The starting design is a 125-residue nanobody modelled against a stress-response A/B barrel domain-containing protein from Actinomycetes, where it lies across a helical surface and the adjoining strand. All structures and binding outcomes described here are computed predictions, with no affinity measurements behind them.

Target sequence: MITHIALFKLKDGIERSSPSVVEAEKFARAVGSHVPELVDWRVGWNMVDRDISYDFAVIGVLPDLAALEKYQANAFHQESVQKWREISDWVVADLEDS

Starting design: QVQLVESGGGVVQPGRSLRLSCAASGSTDSIDAMGWYRQAPGKQRELVASIIIGIDYINYADSVKGRFTISRDNSKNTMYLQMNSLKPEDTAVYYCYATVEYDDSSRPNYIRTYWGQGTQVTVSS

Computed backbone of the complex, before any changes:
Amino acid sequence: MITHIALFKLKDGIERSSPSVVEAEKFARAVGSHVPELVDWRVGWNMVDRDISYDFAVIGVLPDLAALEKYQANAFHQESVQKWREISDWVVADLEDS
Amino acid sequence: QVQLVESGGGVVQPGRSLRLSCAASGSTDSIDAMGWYRQAPGKQRELVASIIIGIDYINYADSVKGRFTISRDNSKNTMYLQMNSLKPEDTAVYYCYATVEYDDSSRPNYIRTYWGQGTQVTVSS
Repeated sequence: MITHIALFKLKDGIERSSPSVVEAEKFARAVGSHVPELVDWRVGWNMVDRDISYDFAVIGVLPDLAALEKYQANAFHQESVQKWREISDWVVADLEDS
Repeated sequence: QVQLVESGGGVVQPGRSLRLSCAASGSTDSIDAMGWYRQAPGKQRELVASIIIGIDYINYADSVKGRFTISRDNSKNTMYLQMNSLKPEDTAVYYCYATVEYDDSSRPNYIRTYWGQGTQVTVSS
């Protein structure tokens, strides 16, 4: 099992309520049903504001590296990534679970 | 909770049409997306078509573009899949799905997918 984590920080001047962010969030929510390899899918906005905080997070669980490659190559997921690229910067981590 | 009931499957000859329906009930106001998956014997399930609620986005698999049309009647909480020019390779069990934010205080922000029981579509001469 692999736990995929992405943390997004909205670019300067972009508000959470803007139409582009609302659209990007709806795409991110739908990734869970558009990538059949995903075992679990969780998304959410940051609720604790610290200097090191990011704004939005996604967490996906995949069975193995082959599934992670299919997730990365998935056309709907890539469209979601394009929406987020317009409004944010992000970092990723992939953890091995036993 | 969301419950989904499919109907409209059957056996048809190649080139004919079918219309699938998916009636949603329960907490339908919280649905983020709806769509159809299909699974043929011995194959992995595949996404056929989807709608993201609240934005103007409809997605189709390349294999069905131009032949299938997904639509939704909000007044009846019902989604449809119009399947035209059916081919033998369209033979599968078709599953309606809907995604909602899981409202369980122990698992906040989880996205949950609800599935129907499936309806068989068979295209054969």

Numbering is sequential along each chain and follows no antibody scheme. The binder's CDR2 sets Ile52, Ile55 and Tyr57 around a hydrophobic patch formed by target Phe27 and Phe76, while binder Tyr37, Leu47, Ser50 and Tyr97 surround target Ser33 and His34. Binder Asp32 and Glu101 form salt bridges with target Arg29, and CDR3 residues 107–111 run along the target strand from Asp40 to Gly44. Each round mutates the binder and compares it with the parent, the best design so far.

## Round 1: T99S

With T99S in place, predicted binding is stronger than for the parent. Binder Thr99 only grazes target Ser33; serine, a methyl group smaller, also brushes target Arg29. Nearby, binder Tyr97 gains a hydrogen bond to target His34, suggesting a small resettling of the interface. T99S is carried forward.

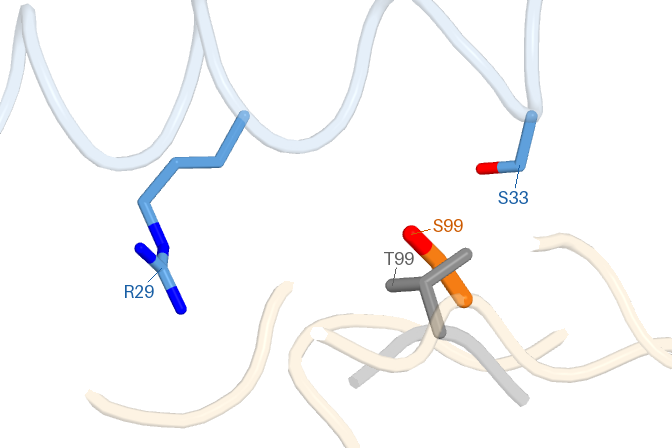
T99S beside target Arg29 and Ser33, with the old side chain gray, the new one orange and target residues blue. These views use one predicted model apiece and draw its polar contacts as dashes; the text counts only contacts that most of the models share.

## Round 2: P108E

The P108E variant is expected to bind less tightly than the parent. Both residues make only glancing contact with target Arg42, and glutamate forms no salt bridge with it. Proline may help by restraining CDR3 beside the strand.

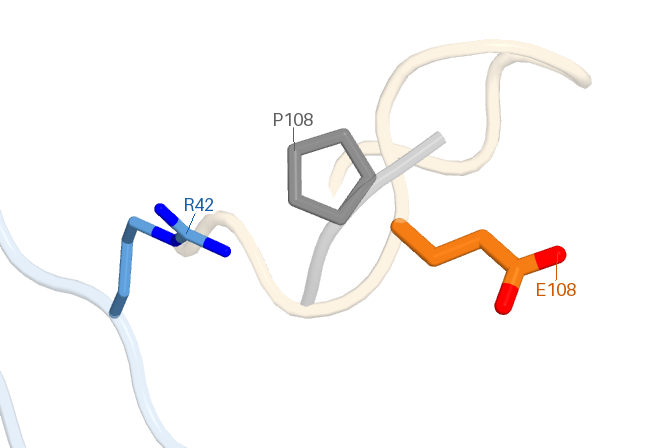
P108E beside target Arg42.

## Round 3: Y97P

Y97P greatly weakens predicted binding. Binder Tyr97 rests against target Ser33 and hydrogen-bonds to His34, whereas the variant cannot be placed reliably. Proline lacks a backbone amide hydrogen and may distort the strand leading into CDR3.

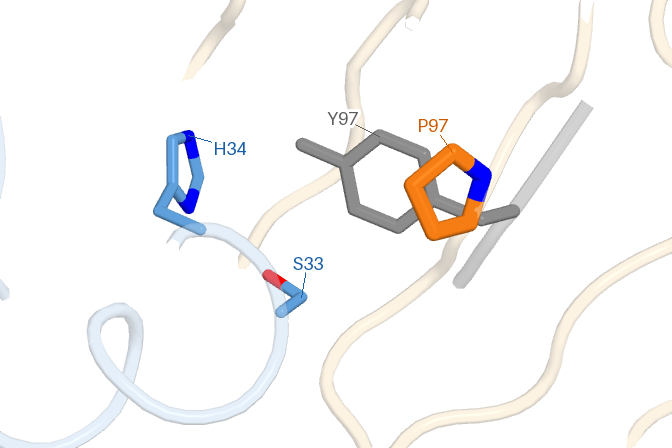
Y97P near target Ser33 and His34.

## Round 4: I52F

It would seem that I52F leaves predicted affinity much lower. Binder Ile52 nestles among target Lys26, Phe27, Ala30 and Phe76, and no dependable arrangement emerges with phenylalanine. The ring is hydrophobic but probably too bulky for this space.

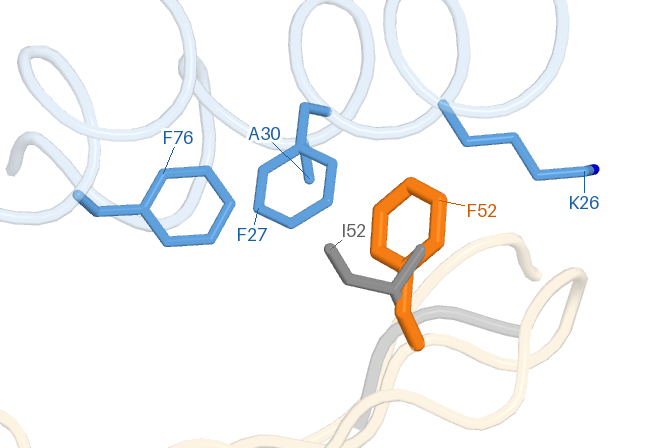
I52F laid onto the parent's pose, with target Lys26, Phe27, Ala30 and Phe76.

## Round 5: Y57Q

As modelled, the Y57Q variant probably binds worse. Binder Tyr57 lies against target Phe27, Phe76 and Glu79, hydrogen-bonding to the last; glutamine retains only Phe27. Binder Asn59 now meets target Phe76, but binder Tyr97 loses its bond to target His34. Glutamine seems unable to replace the ring's broad surface.

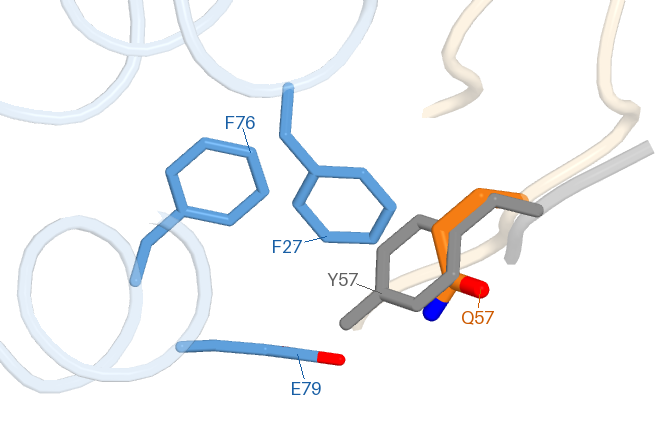
Y57Q with target Phe27, Phe76 and Glu79.

## Round 6: I52Y and S99I

With I52Y and S99I in place, computed binding is far weaker than for the parent. Both enlarge binder side chains, one at the hydrophobic patch and one near target Arg29 and Ser33, and the complex becomes uncertain. Crowding at 52 would agree with I52F, though the mutations are not separated here.

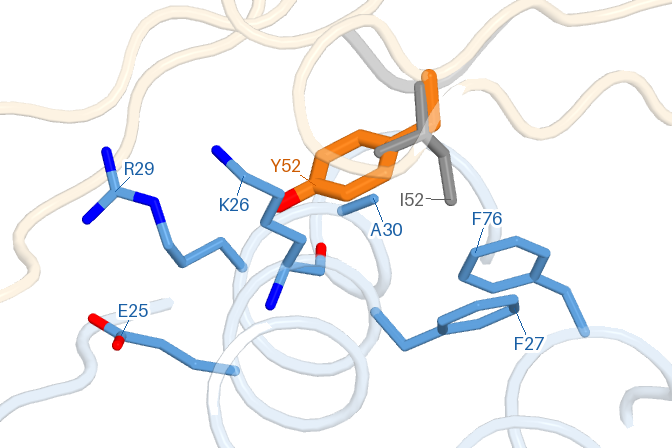
I52Y laid onto the parent's pose, near target Phe27, Ala30 and Phe76.

## Round 7: I52R

The I52R variant is expected to bind much less tightly than the parent. It finds no convincing position on the target, plausibly because a long, charged side chain suits neither the size nor the largely nonpolar lining of isoleucine's site.

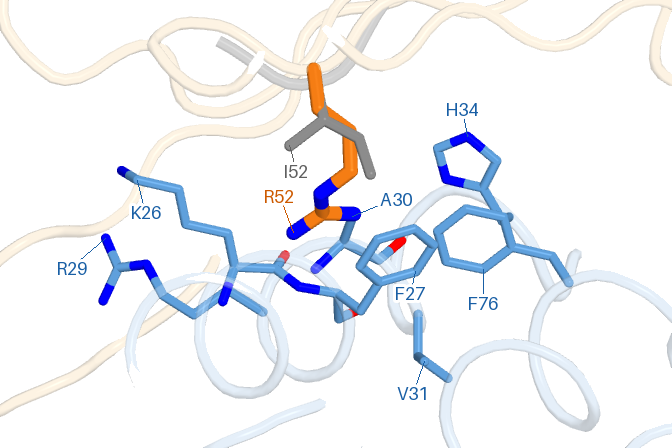
I52R laid onto the parent's pose, near target Phe27, Ala30 and Phe76.

## Round 8: G54L and S99K

Together, G54L and S99K sharply weaken predicted binding. In the parent, Gly54 skims target Lys26, and Ser99 skims target Arg29 and Ser33; the variant has no reliable placement. Leucine could strain the CDR2 turn, or lysine could crowd and repel Arg29.

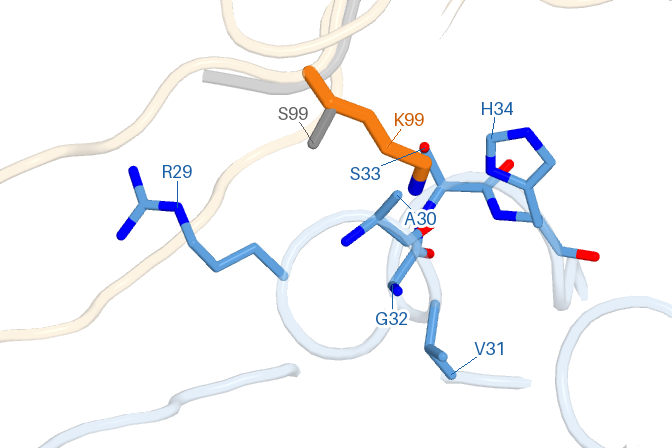
S99K laid onto the parent's pose, near target Arg29, Ser33 and His34.

## Round 9: Y57M

Y57M appears to leave computed affinity far lower. No trustworthy binding mode replaces the tyrosine's contacts with target Phe27, Phe76 and Glu79. Taken with Y57Q, this suggests that a flexible chain, polar or hydrophobic, substitutes poorly for a hydroxyl-bearing ring.

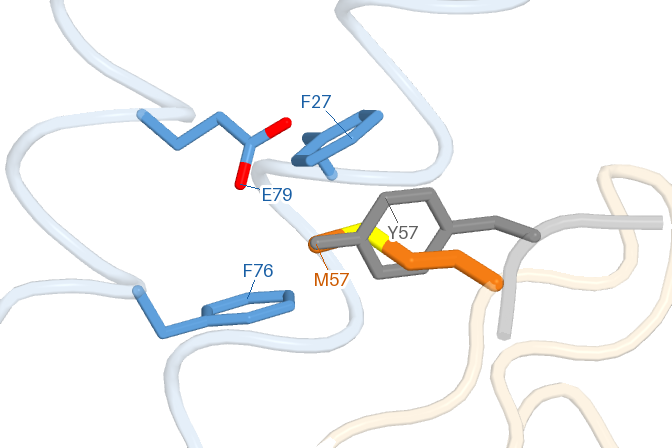
Y57M with target Phe27, Phe76 and Glu79.

## Round 10: I55L and Y97L

The variant with I55L and Y97L is predicted to bind about as well as the parent, which is retained. Binder Leu55 keeps target Lys26 and Phe27 and adds Glu23. Binder Leu97 only grazes target Ser33 and loses the His34 bond, while binder Tyr110 leaves target Asp40. Either these changes matter little or they offset one another.

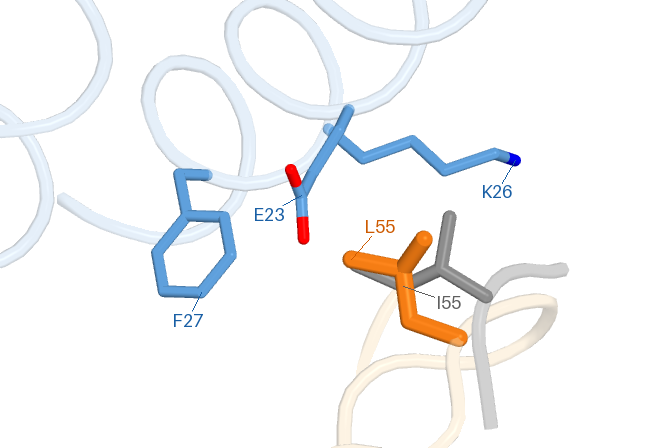
I55L with target Glu23, Lys26 and Phe27.

## Round 11: I55V and Y110N

With I55V and Y110N in place, modelled binding is weaker than for the parent. The shorter Val55 keeps target Lys26 but trades Phe27 for Glu23, and binder residue 110 shifts from target Asp40 to Arg42. Lost hydrophobic contact with Phe27 is a plausible cause, although neither mutation is tested alone.

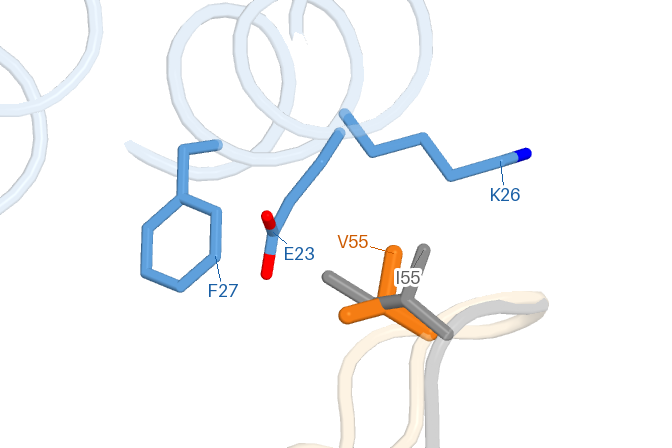
I55V with target Glu23, Lys26 and Phe27.

## Round 12: I52F and Y97R

The variant combining I52F and Y97R is expected to bind far less tightly. It alters the residues facing both the hydrophobic patch and target Ser33 and His34, and its placement is unresolved. I52F alone already causes a large predicted loss, which arginine does not rescue.

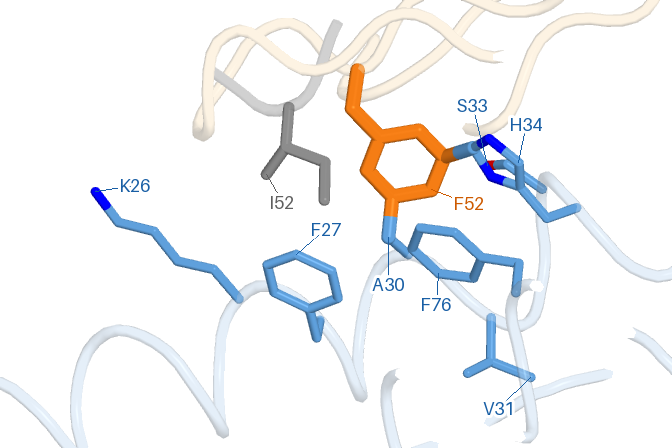
I52F near target Phe27, Ala30, His34 and Phe76.

## Round 13: Y97R

Y97R alone weakens predicted binding. Arginine stays against target Ser33 and hydrogen-bonds to it, replacing tyrosine's bond to target His34. Since leucine is tolerated in round 10 without that bond, the cost may lie in partly burying a charge.

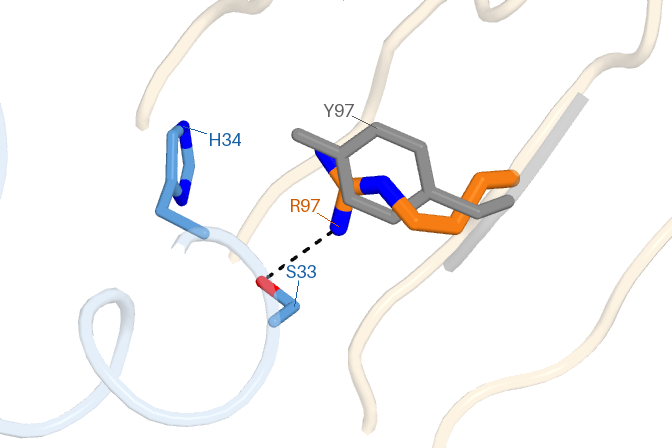
Y97R with target Ser33 and His34.

## Round 14: I53E and N109T

It would seem that I53E with N109T leaves predicted affinity lower. Binder residue 53 still brushes target Lys26, Thr109 keeps the backbone bond to target Val43, and binder Tyr110 gains a hydrogen bond to target Arg42. These contacts do not explain the decline.

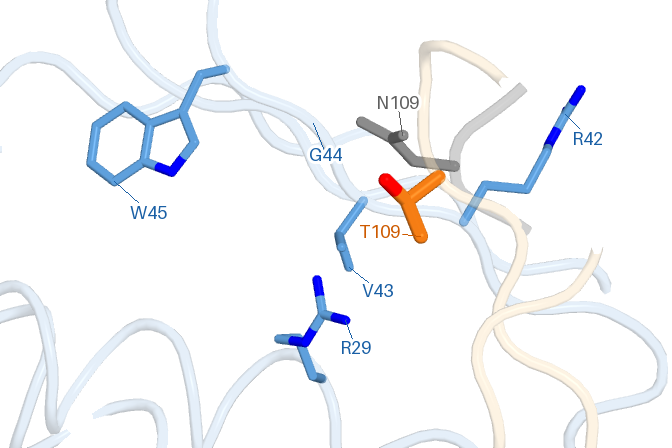
N109T near target Arg42, Val43 and Gly44.

## Round 15: N109M and Y110S

As modelled, the variant with N109M and Y110S probably binds about equally, so the parent stays. Binder Met109 preserves the bond to target Val43, which involves only backbone atoms. Binder Ser110 exchanges packing against target Asp40 for light contact with Trp41 and Arg42, and binder Tyr97 loses its bond to target His34. Backbone pairing may matter more here than side chains.

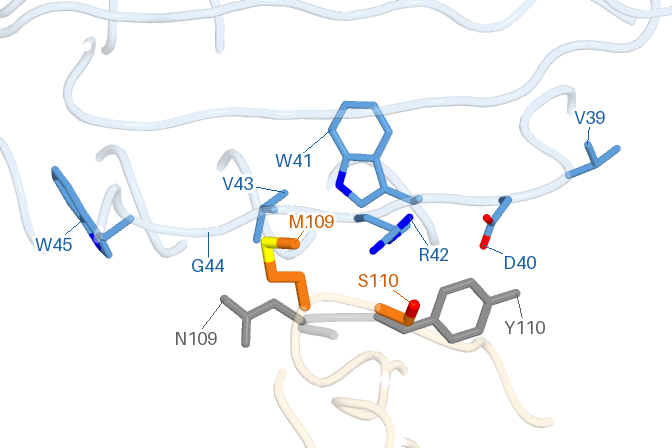
N109M and Y110S along target Val39 to Trp45.

## Round 16: S50I

With S50I in place, predicted binding is much weaker than for the parent. Binder Ser50 sits against target His34 and hydrogen-bonds to it. Isoleucine removes the hydroxyl and adds bulk, either of which could explain why no credible complex emerges.

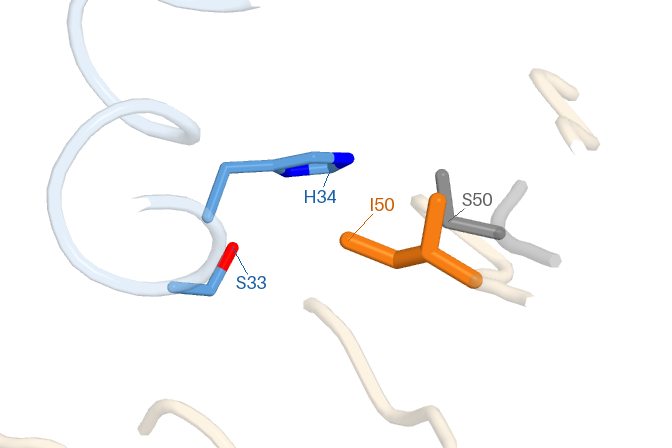
S50I with target Ser33 and His34.

## Round 17: E101Y and T113I

The variant with E101Y and T113I is expected to bind far more tightly than the parent. Binder Tyr101 gives up the salt bridge to target Arg29 but still lies against it, and now reaches target Val43, packing there and hydrogen-bonding to its backbone. Binder Ile113 covers target Ser33, as threonine does. Elsewhere in the binder, Tyr37 gains target Pro36, Ile52 loses target Phe27, and Tyr97 loses its bond to target His34.

Tyrosine may help by bridging helix and strand, and isoleucine by burying more nonpolar surface, but their shares are unknown. Both mutations are carried forward.

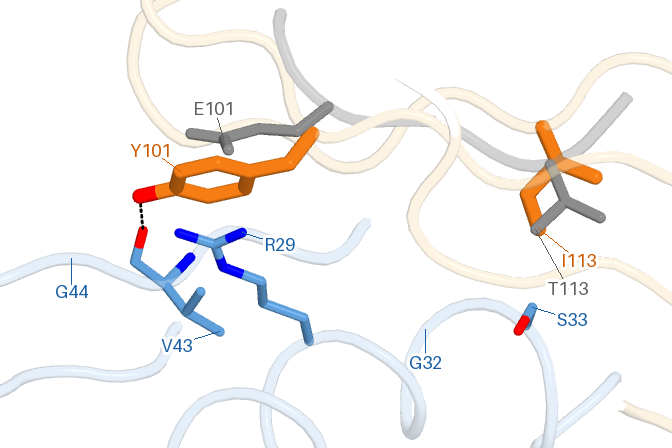
E101Y and T113I near target Arg29, Ser33 and Val43.

## Round 18: I111Y

I111Y greatly weakens predicted binding relative to the new parent. Tyrosine keeps contact with target Arg29 and Trp41, adds Gly32 and hydrogen-bonds to Ser33, as binder Tyr97 now does. However, the backbone bonds to target Trp41 and Val43 disappear, along with the contacts of binder Arg107 and Tyr110 with target Asp40. The larger ring seems to pry CDR3 off the strand.

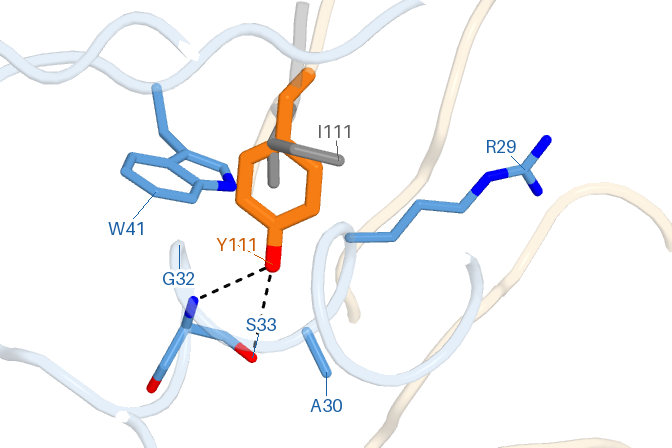
I111Y near target Arg29, Gly32, Ser33 and Trp41.

## The resulting design and the target's preferences

The best design carries T99S, E101Y and T113I. It is predicted to bind far better than the start, with moderate confidence in the modelled interface.

Final sequence: QVQLVESGGGVVQPGRSLRLSCAASGSTDSIDAMGWYRQAPGKQRELVASIIIGIDYINYADSVKGRFTISRDNSKNTMYLQMNSLKPEDTAVYYCYASVYYDDSSRPNYIRIYWGQGTQVTVSS

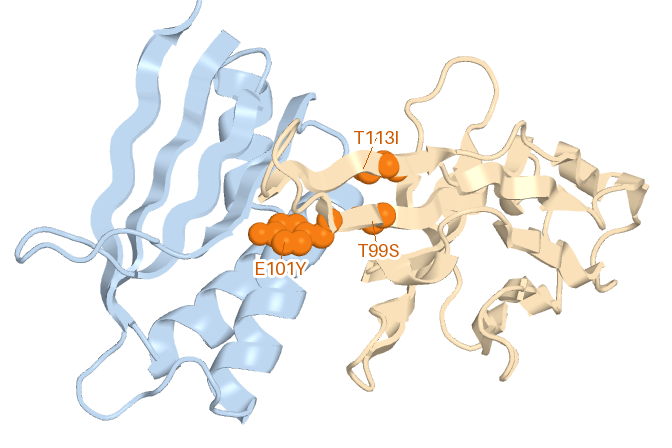
The final complex, with the target pale blue, the binder pale orange and the mutated side chains as orange spheres.

On the helices, the predictions favor a compact hydrophobic Ile52 against target Ala30 and Phe76, an aromatic Tyr57 spanning target Phe27, Phe76 and Glu79, and isoleucine or perhaps leucine at binder position 55. They favor small polar residues at binder positions 50 and 99, beside target His34 and Ser33, and an uncharged tyrosine or possibly leucine at 97.

Along the strand, they favor backbone pairing of binder residues 109 and 111 with target Val43 and Trp41, with binder Pro108 and Ile111 retained and Tyr101 added together with Ile113. The side chains at 109 and 110 allow some variation. The changes to avoid in the binder are rings or arginine at 52, flexible chains at 57, added bulk at 50 or 111, proline or arginine at 97, and glutamate at 108.